# Nanobody design against a toxin from Vandammella animalimorsus

Target toxin: MPVNYQLTNQAVADLASIWEYSANQWGIAQAERYVRLIDQACQALGAGRLQGQSAEAIRSGYHKYVIGQHLLFYRHQGSNPLLIVRILHQRMDAARHLE

Starting nanobody, numbered sequentially along the chain: EVQLVESGGGLVQPGGSLRLSCAASGYTSSISVMGWYRQAPGKGREFVAAILGEFFTSYADSVKGRFTISRDNSKNTVYLQMNSLRAEDTAVYYCAARRAGSGRFDYWGQGTQVTVSS

The predicted pose of the binder on its target:
Amino acid sequence: MPVNYQLTNQAVADLASIWEYSANQWGIAQAERYVRLIDQACQALGAGRLQGQSAEAIRSGYHKYVIGQHLLFYRHQGSNPLLIVRILHQRMDAARHLE
Amino acid sequence: EVQLVESGGGLVQPGGSLRLSCAASGYTSSISVMGWYRQAPGKGREFVAAILGEFFTSYADSVKGRFTISRDNSKNTVYLQMNSLRAEDTAVYYCAARRAGSGRFDYWGQGTQVTVSS
């Protein structure tokens, strides 16, 4: 199976926190549905079926895409799959959390 | 309270395969992430693989392409398929689980020995 995207370790931790918060608020079924939507967005971005906005003002070469209450921050890796760097809540200061 | 029980370890030749299982029991509804760590003699515990829900997986670089983590939600069981085993994969493999809200792995199994030797 082709791999359309990769996650940083920080992005995996972001997803775990999102799942845990969602499960606590709305139950496990809703948490799994929400993170599946995030996976689908990441796959579509990696395949070129979706395109985020430039986040150049925050970090050179970065892009962002809104999904639910979160922003997917990603960058391209040349011939490698698209890299999801962070998945941050929309109210978070992205400049302080991108590295 | 959650209990994790590993199985499937053993002795295997280099290039061989093993499939580890970890069954979770007790109050499992709040477990977000399950994963595998390993510890070789005289070394610290090393991350191997983790799975969130049904489909988000993460692997250590040393095992990418050779190991596959999967989860059977109907049995509260996580698996580690280990292919193309090497001598450096010899270790005790521990199942681990992260409870919602904890931010860390709170639950650990007893470990299962994997030995890769001629």
């Amino acid at each position: 199976m082709p791999v359309n995207y990769q996650l940083t370790n920080q992005a995996v931790a972001d997803l775990a926190s999102i799942w845990e918060y969602s499960a606590n608020q709305w139950g496990i079924a809703q948490a799994e549905r929400y993170v599946r939507l995030i996976d689908q967005a990441c796959q579509a971005l990696g395949a070129g079926r979706l395109q985020g906005q430039s986040a150049e003002a925050i970090r050179s070469g970065y892009h962002k895409y809104v999904i639910g209450q979160h922003l997917l921050f990603y960058r391209h890796q040349g011939s490698n799959p698209l890299l999801i760097v962070r998945i941050l809540h929309q109210r978070m200061d992205a400049a302080r959390h991108l590295e | 309270e959650v209990q994790l029980v590993e199985s499937g370890g053993g002795l295997v030749q280099p290039g061989g395969s093993l499939r580890l299982s970890c069954a979770a029991s007790g109050y499992t509804s709040s477990i977000s992430v399950m994963g595998w760590y390993r510890q070789a003699p005289g070394k610290g515990r090393e991350f191997v693989a983790a799975i969130l829900g049904e489909f988000f997986t993460s692997y250590a670089d040393s095992v990418k392409g050779r190991f596959t983590i999967s989860r059977d939600n109907s049995k509260n069981t996580v698996y580690l398929q280990m292919n193309s085993l090497r001598a450096e994969d010899t270790a005790v493999y521990y199942c681990a689980a992260r409870r919602a809200g904890s931010g860390r792995f709170d639950y650990w199994g007893q470990g299962t020995q994997v030995t890769v030797s001629s």

Every structure and binding outcome here was computed, not measured.

## R98→L

R98→L, in the binder's CDR3, was predicted to weaken binding relative to the starting design, which served as the first template. Leucine replaced a long, positively charged side chain with a hydrophobic one. Neither design could be placed reliably on the target, so no contact explained the decline.

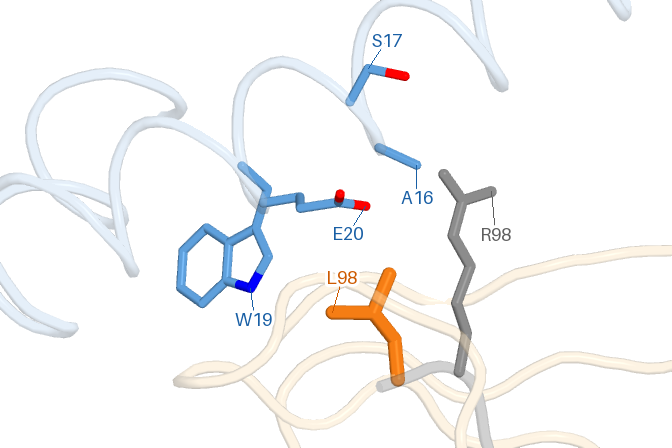
R98→L near target A16, S17, W19 and E20, with the old side chain in gray, the new one in orange and target residues in blue. These views use one predicted model apiece and draw its polar contacts as dashes; only those that persist from model to model count as bonds in the text.

## S30→G/I31→T/A100→L

Given S30→G/I31→T in CDR1 and A100→L in CDR3, binding was expected to diminish. The binding geometry remained uncertain, and the three effects could not be separated. The template was kept.

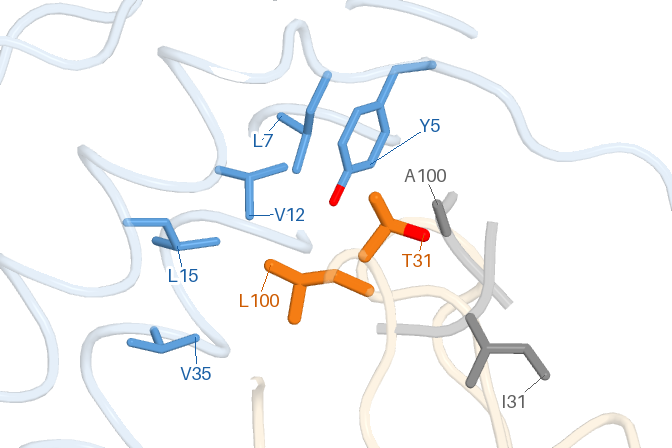
A100→L and I31→T with target Y5, L7, V12, L15 and V35, the old binder laid onto the new pose.

## R98→K

The R98→K variant had lower predicted affinity than the template. Lysine preserved the charge at this CDR3 position, yet lost ground as leucine had. Arginine's reach or its hydrogen-bonding guanidinium group may have mattered, although there was no dependable pose in which to check.

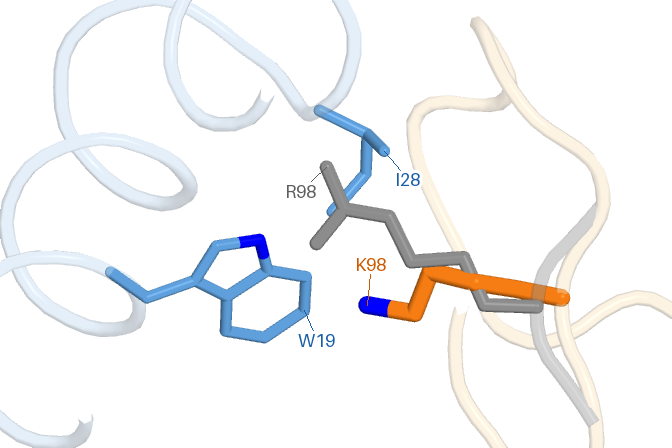
R98→K with target W19 and I28, the old binder laid onto the new pose.

## V33→Y

With V33→Y in CDR1, the binder was predicted to hold the target less tightly. A large aromatic ring replaced a compact branched side chain, but the pose was unresolved both before and after, leaving the cause unknown.

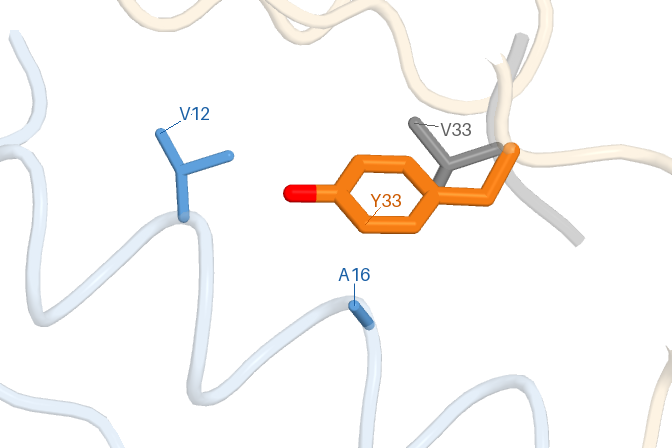
V33→Y with target V12 and A16.

## F56→N

F56→N in CDR2 was predicted to weaken binding. It traded a hydrophobic ring for a small polar amide. Again there were no trustworthy contacts to compare, and the starting sequence remained the template.

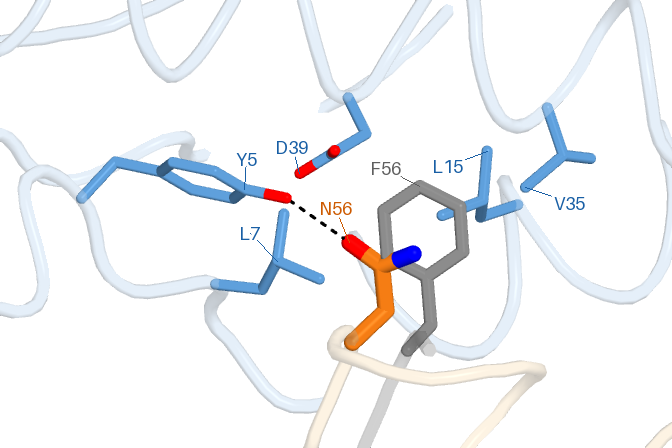
F56→N with target Y5, L7, L15, V35 and D39.

## A100→R

A100→R in CDR3 shifted predicted binding strongly in the binder's favor. Where the alanine design had lacked a credible pose, R100 now lay against W19 and E20 on a target helix and hydrogen-bonded to target N24. Arginine plausibly suited this patch because its long side chain can rest along a tryptophan ring while its tip donates hydrogen bonds, and a nearby glutamate favors positive charge. This design became the template.

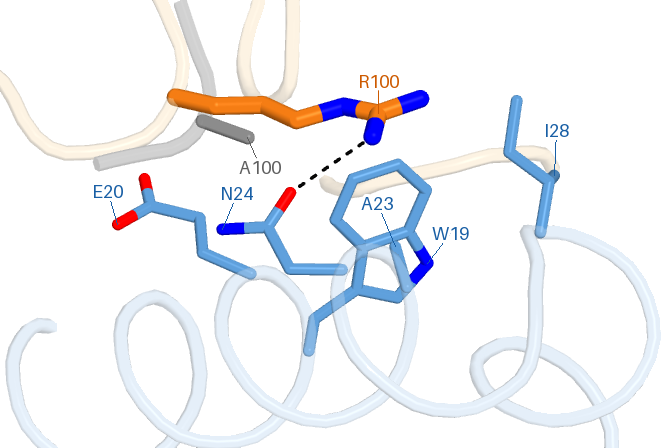
A100→R with target W19, E20, A23, N24 and I28.

## S58→A

Computed affinity declined sharply with S58→A in CDR2. The serine had only grazed target V12, yet without its hydroxyl the complex no longer had a well-defined arrangement. So slight a contact did not explain so large a loss. The template kept its serine.

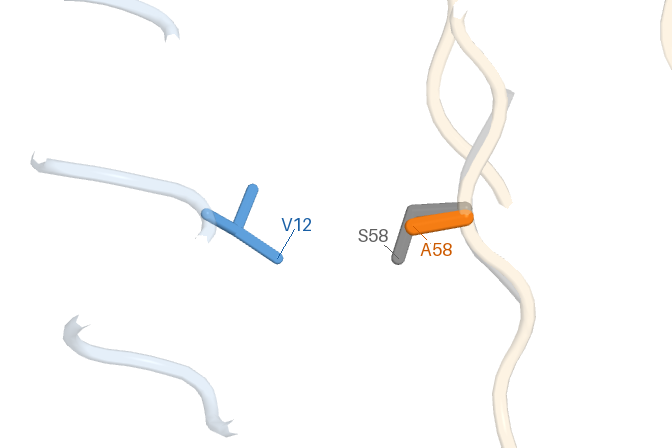
S58→A with target V12, the variant laid onto the earlier design's pose.

## L52→I/F55→L/S58→G

Given the CDR2 substitutions L52→I/F55→L/S58→G, binding was expected to be greatly diminished. In the template, binder L52 had nestled against target L15, A16 and W19, binder F55 had covered target V35, R36 and D39, and binder S58 had brushed target V12. The variant had no reliable pose. Reshaping two hydrophobic contacts while loosening the backbone with glycine could have spoiled the fit, but no single substitution could be blamed.

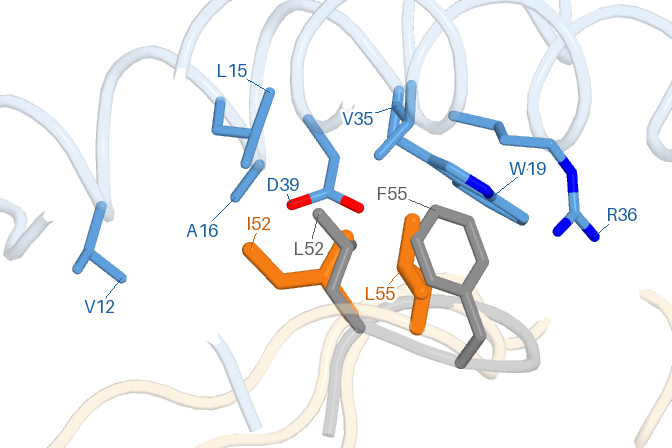
L52→I and F55→L with target V12, L15, A16, W19, V35, R36 and D39.

## G53→T

The G53→T variant, also in CDR2, had a predicted affinity similar to the template's. Like glycine, threonine made only glancing contact with target W19 and E32.

Elsewhere, binder F47 and S58 gained contacts with target N9, the latter a hydrogen bond, and binder F56 reached target V35. Binder E54 lost its packing and backbone hydrogen bond with target E32, but also escaped that residue's like charge. These changes may have cancelled out, and threonine was not carried forward.

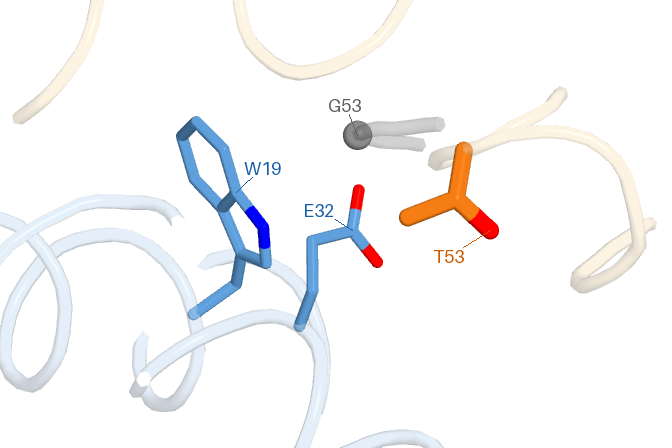
G53→T with target W19 and E32.

## G53→F/F55→R/S58→A

With G53→F/F55→R/S58→A in CDR2, the binder was predicted to bind more tightly. F53 rested against target W19, which glycine had scarcely reached. R55 exchanged phenylalanine's packing for a salt bridge with target D39, and A58 settled against T8 in a target loop.

The pose shifted as well. Binder V33, F47 and F56 gained contacts with target V12, N9 and V35, respectively. Binder S32 stopped packing against target W19 and E20, and binder L52 left W19.

An aromatic ring beside tryptophan and a positive charge beside aspartate both made chemical sense, but neither was tested alone. S58→A had been very costly by itself, so its effect may have depended on its neighbors or on the pose. All three substitutions entered the template.

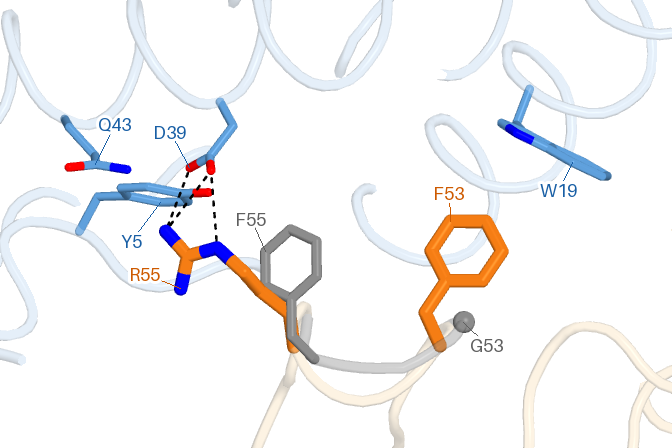
F55→R and G53→F with target Y5, W19, D39 and Q43, the old binder laid onto the new pose.

## V33→A

V33→A in CDR1 was predicted to weaken binding severely. The valine had pressed against V12 on the target helix, and with alanine the pose became uncertain. Alanine was probably too short to maintain that hydrophobic contact. Since tyrosine had also fared worse in the starting design, the position appeared to favor an intermediate size. Valine stayed.

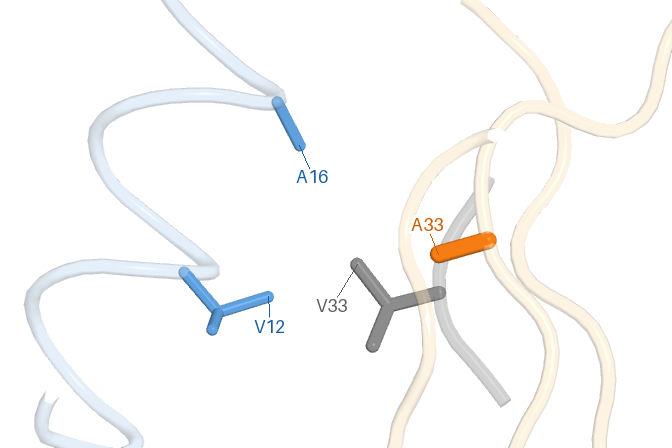
V33→A with target V12 and A16.

## R55→Y

R55→Y, placed in the template's CDR2, left predicted binding about where it was. The salt bridge with target D39 disappeared, and tyrosine made no consistent contact with the target. This suggested that the bridge added little overall, perhaps because pairing charges costs them favorable interactions with water. The template retained arginine.

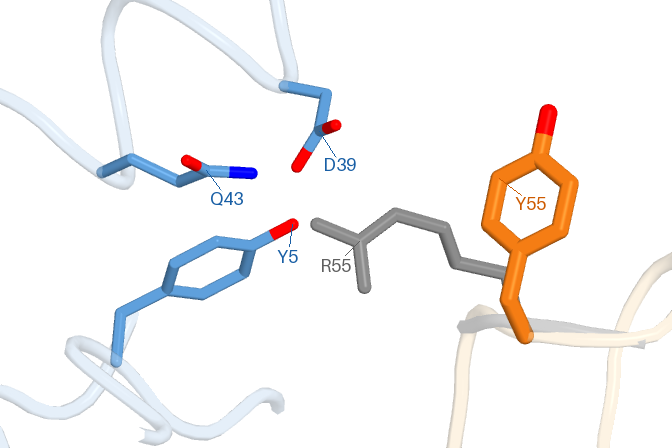
R55→Y with target Y5, D39 and Q43.

## L52→R

Computed affinity fell steeply with L52→R in CDR2. Leucine had sat against the nonpolar helix residues L15 and A16 of the target, whereas the arginine variant could not be positioned reliably. A long, charged side chain was probably hard to accommodate on that hydrophobic surface.

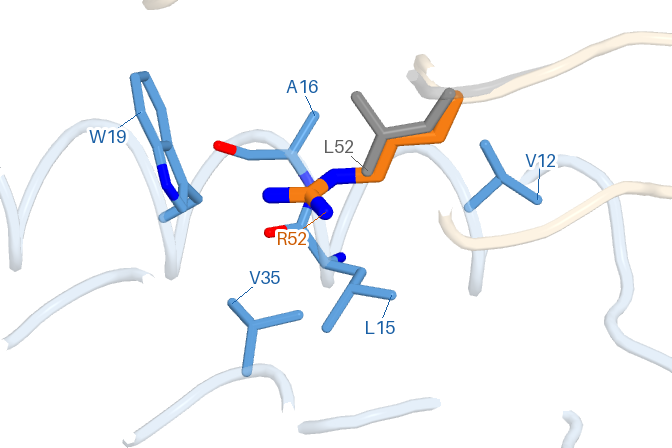
L52→R with target V12, L15, A16, W19 and V35, the variant laid onto the earlier design's pose.

## L52→P

Given L52→P, binding was expected to be much weaker, and the pose again became uncertain. Proline added no charge, but it lacked leucine's reach toward target L15 and A16 and may also have distorted the CDR2 backbone. Leucine was kept.

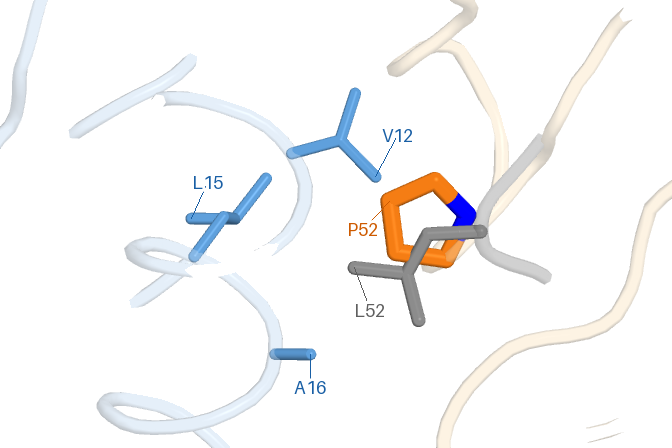
L52→P with target V12, L15 and A16.

## F105→Y

The F105→Y variant had higher predicted affinity than the template. This CDR3 residue only skimmed target N9, with or without the added hydroxyl, so its contacts did not account for the gain. Tyrosine was carried into the template.

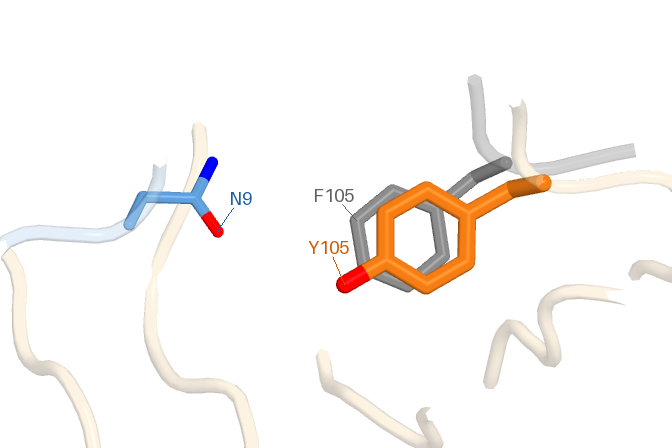
F105→Y with target N9.

## L52→I

With L52→I alone, the binder was predicted to bind far less tightly. Leucine's contacts with target L15 and A16 gave way to an unresolved pose, even though isoleucine has the same size and similar hydrophobicity. It branches closer to the backbone, however. Taken with arginine and proline, this suggested that the position needed leucine's particular shape, and the template stood.

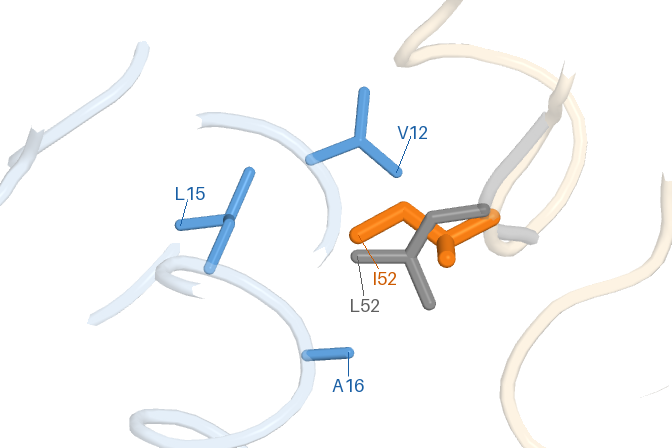
L52→I with target V12, L15 and A16.

## F56→I

F56→I in CDR2 was predicted to weaken binding substantially. Phenylalanine had spanned L7 on a target strand and the helical residues L15, V35 and D39. Isoleucine kept only L7 and L15, and new contacts from binder A58 to target L7 and V12 did not make up the loss. The broad ring was probably needed to cover the whole patch, consistent with the earlier decline with asparagine. The substitution was not adopted.

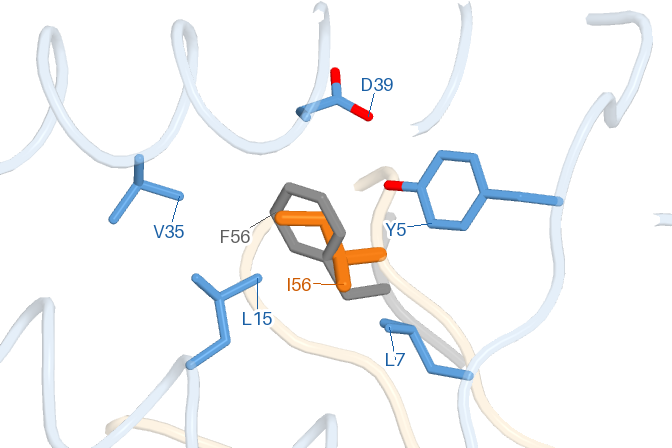
F56→I with target Y5, L7, L15, V35 and D39.

## The resulting design and what the target favors

The best design carried G53→F/F55→R/S58→A/A100→R/F105→Y. Its predicted binding was far better than that of the starting nanobody, although the interface was modelled with only moderate confidence.

Final nanobody: EVQLVESGGGLVQPGGSLRLSCAASGYTSSISVMGWYRQAPGKGREFVAAILFERFTAYADSVKGRFTISRDNSKNTVYLQMNSLRAEDTAVYYCAARRRGSGRYDYWGQGTQVTVSS

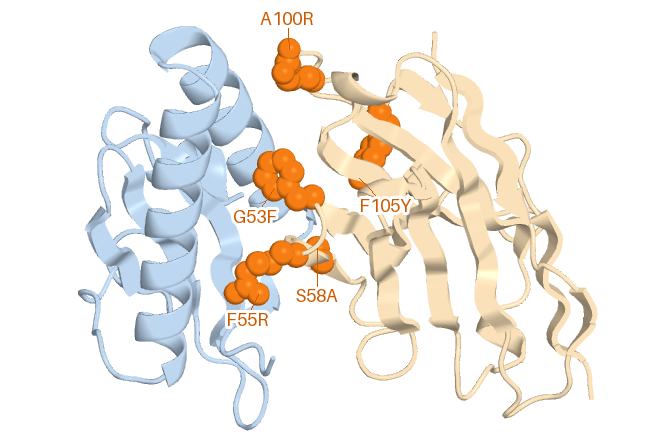
The whole final complex, with the target in pale blue, the binder in pale orange and side chains that differ from the start as orange spheres.

The predictions favored closely fitted hydrophobic side chains at three binder positions: valine at 33 against target V12, leucine at 52 against target L15 and A16, and phenylalanine at 56 across target L7, L15, V35 and D39.

Around target W19 and E20, they favored arginines and hydrogen-bond donors. Binder R100 lay against both residues and gave the largest predicted gain. Binder R98 formed a salt bridge with E20 and a hydrogen bond with target S17, which may explain why neither leucine nor lysine replaced it well. Binder S32 and the backbone of G101 also hydrogen-bonded to E20, while binder F53 added aromatic contact with W19.

Other preferences were less clear-cut. Binder position 55 accepted tyrosine about as well as arginine, and tyrosine was preferred to phenylalanine at 105 for no evident structural reason. Binder A58, against target T8, was supported only alongside F53 and R55. Framework F47, against target N9, was never varied.

Above all, the predictions argued against shrinking or greatly enlarging binder V33, introducing charge, proline or different branching at L52, removing the ring of F56, or giving up R98.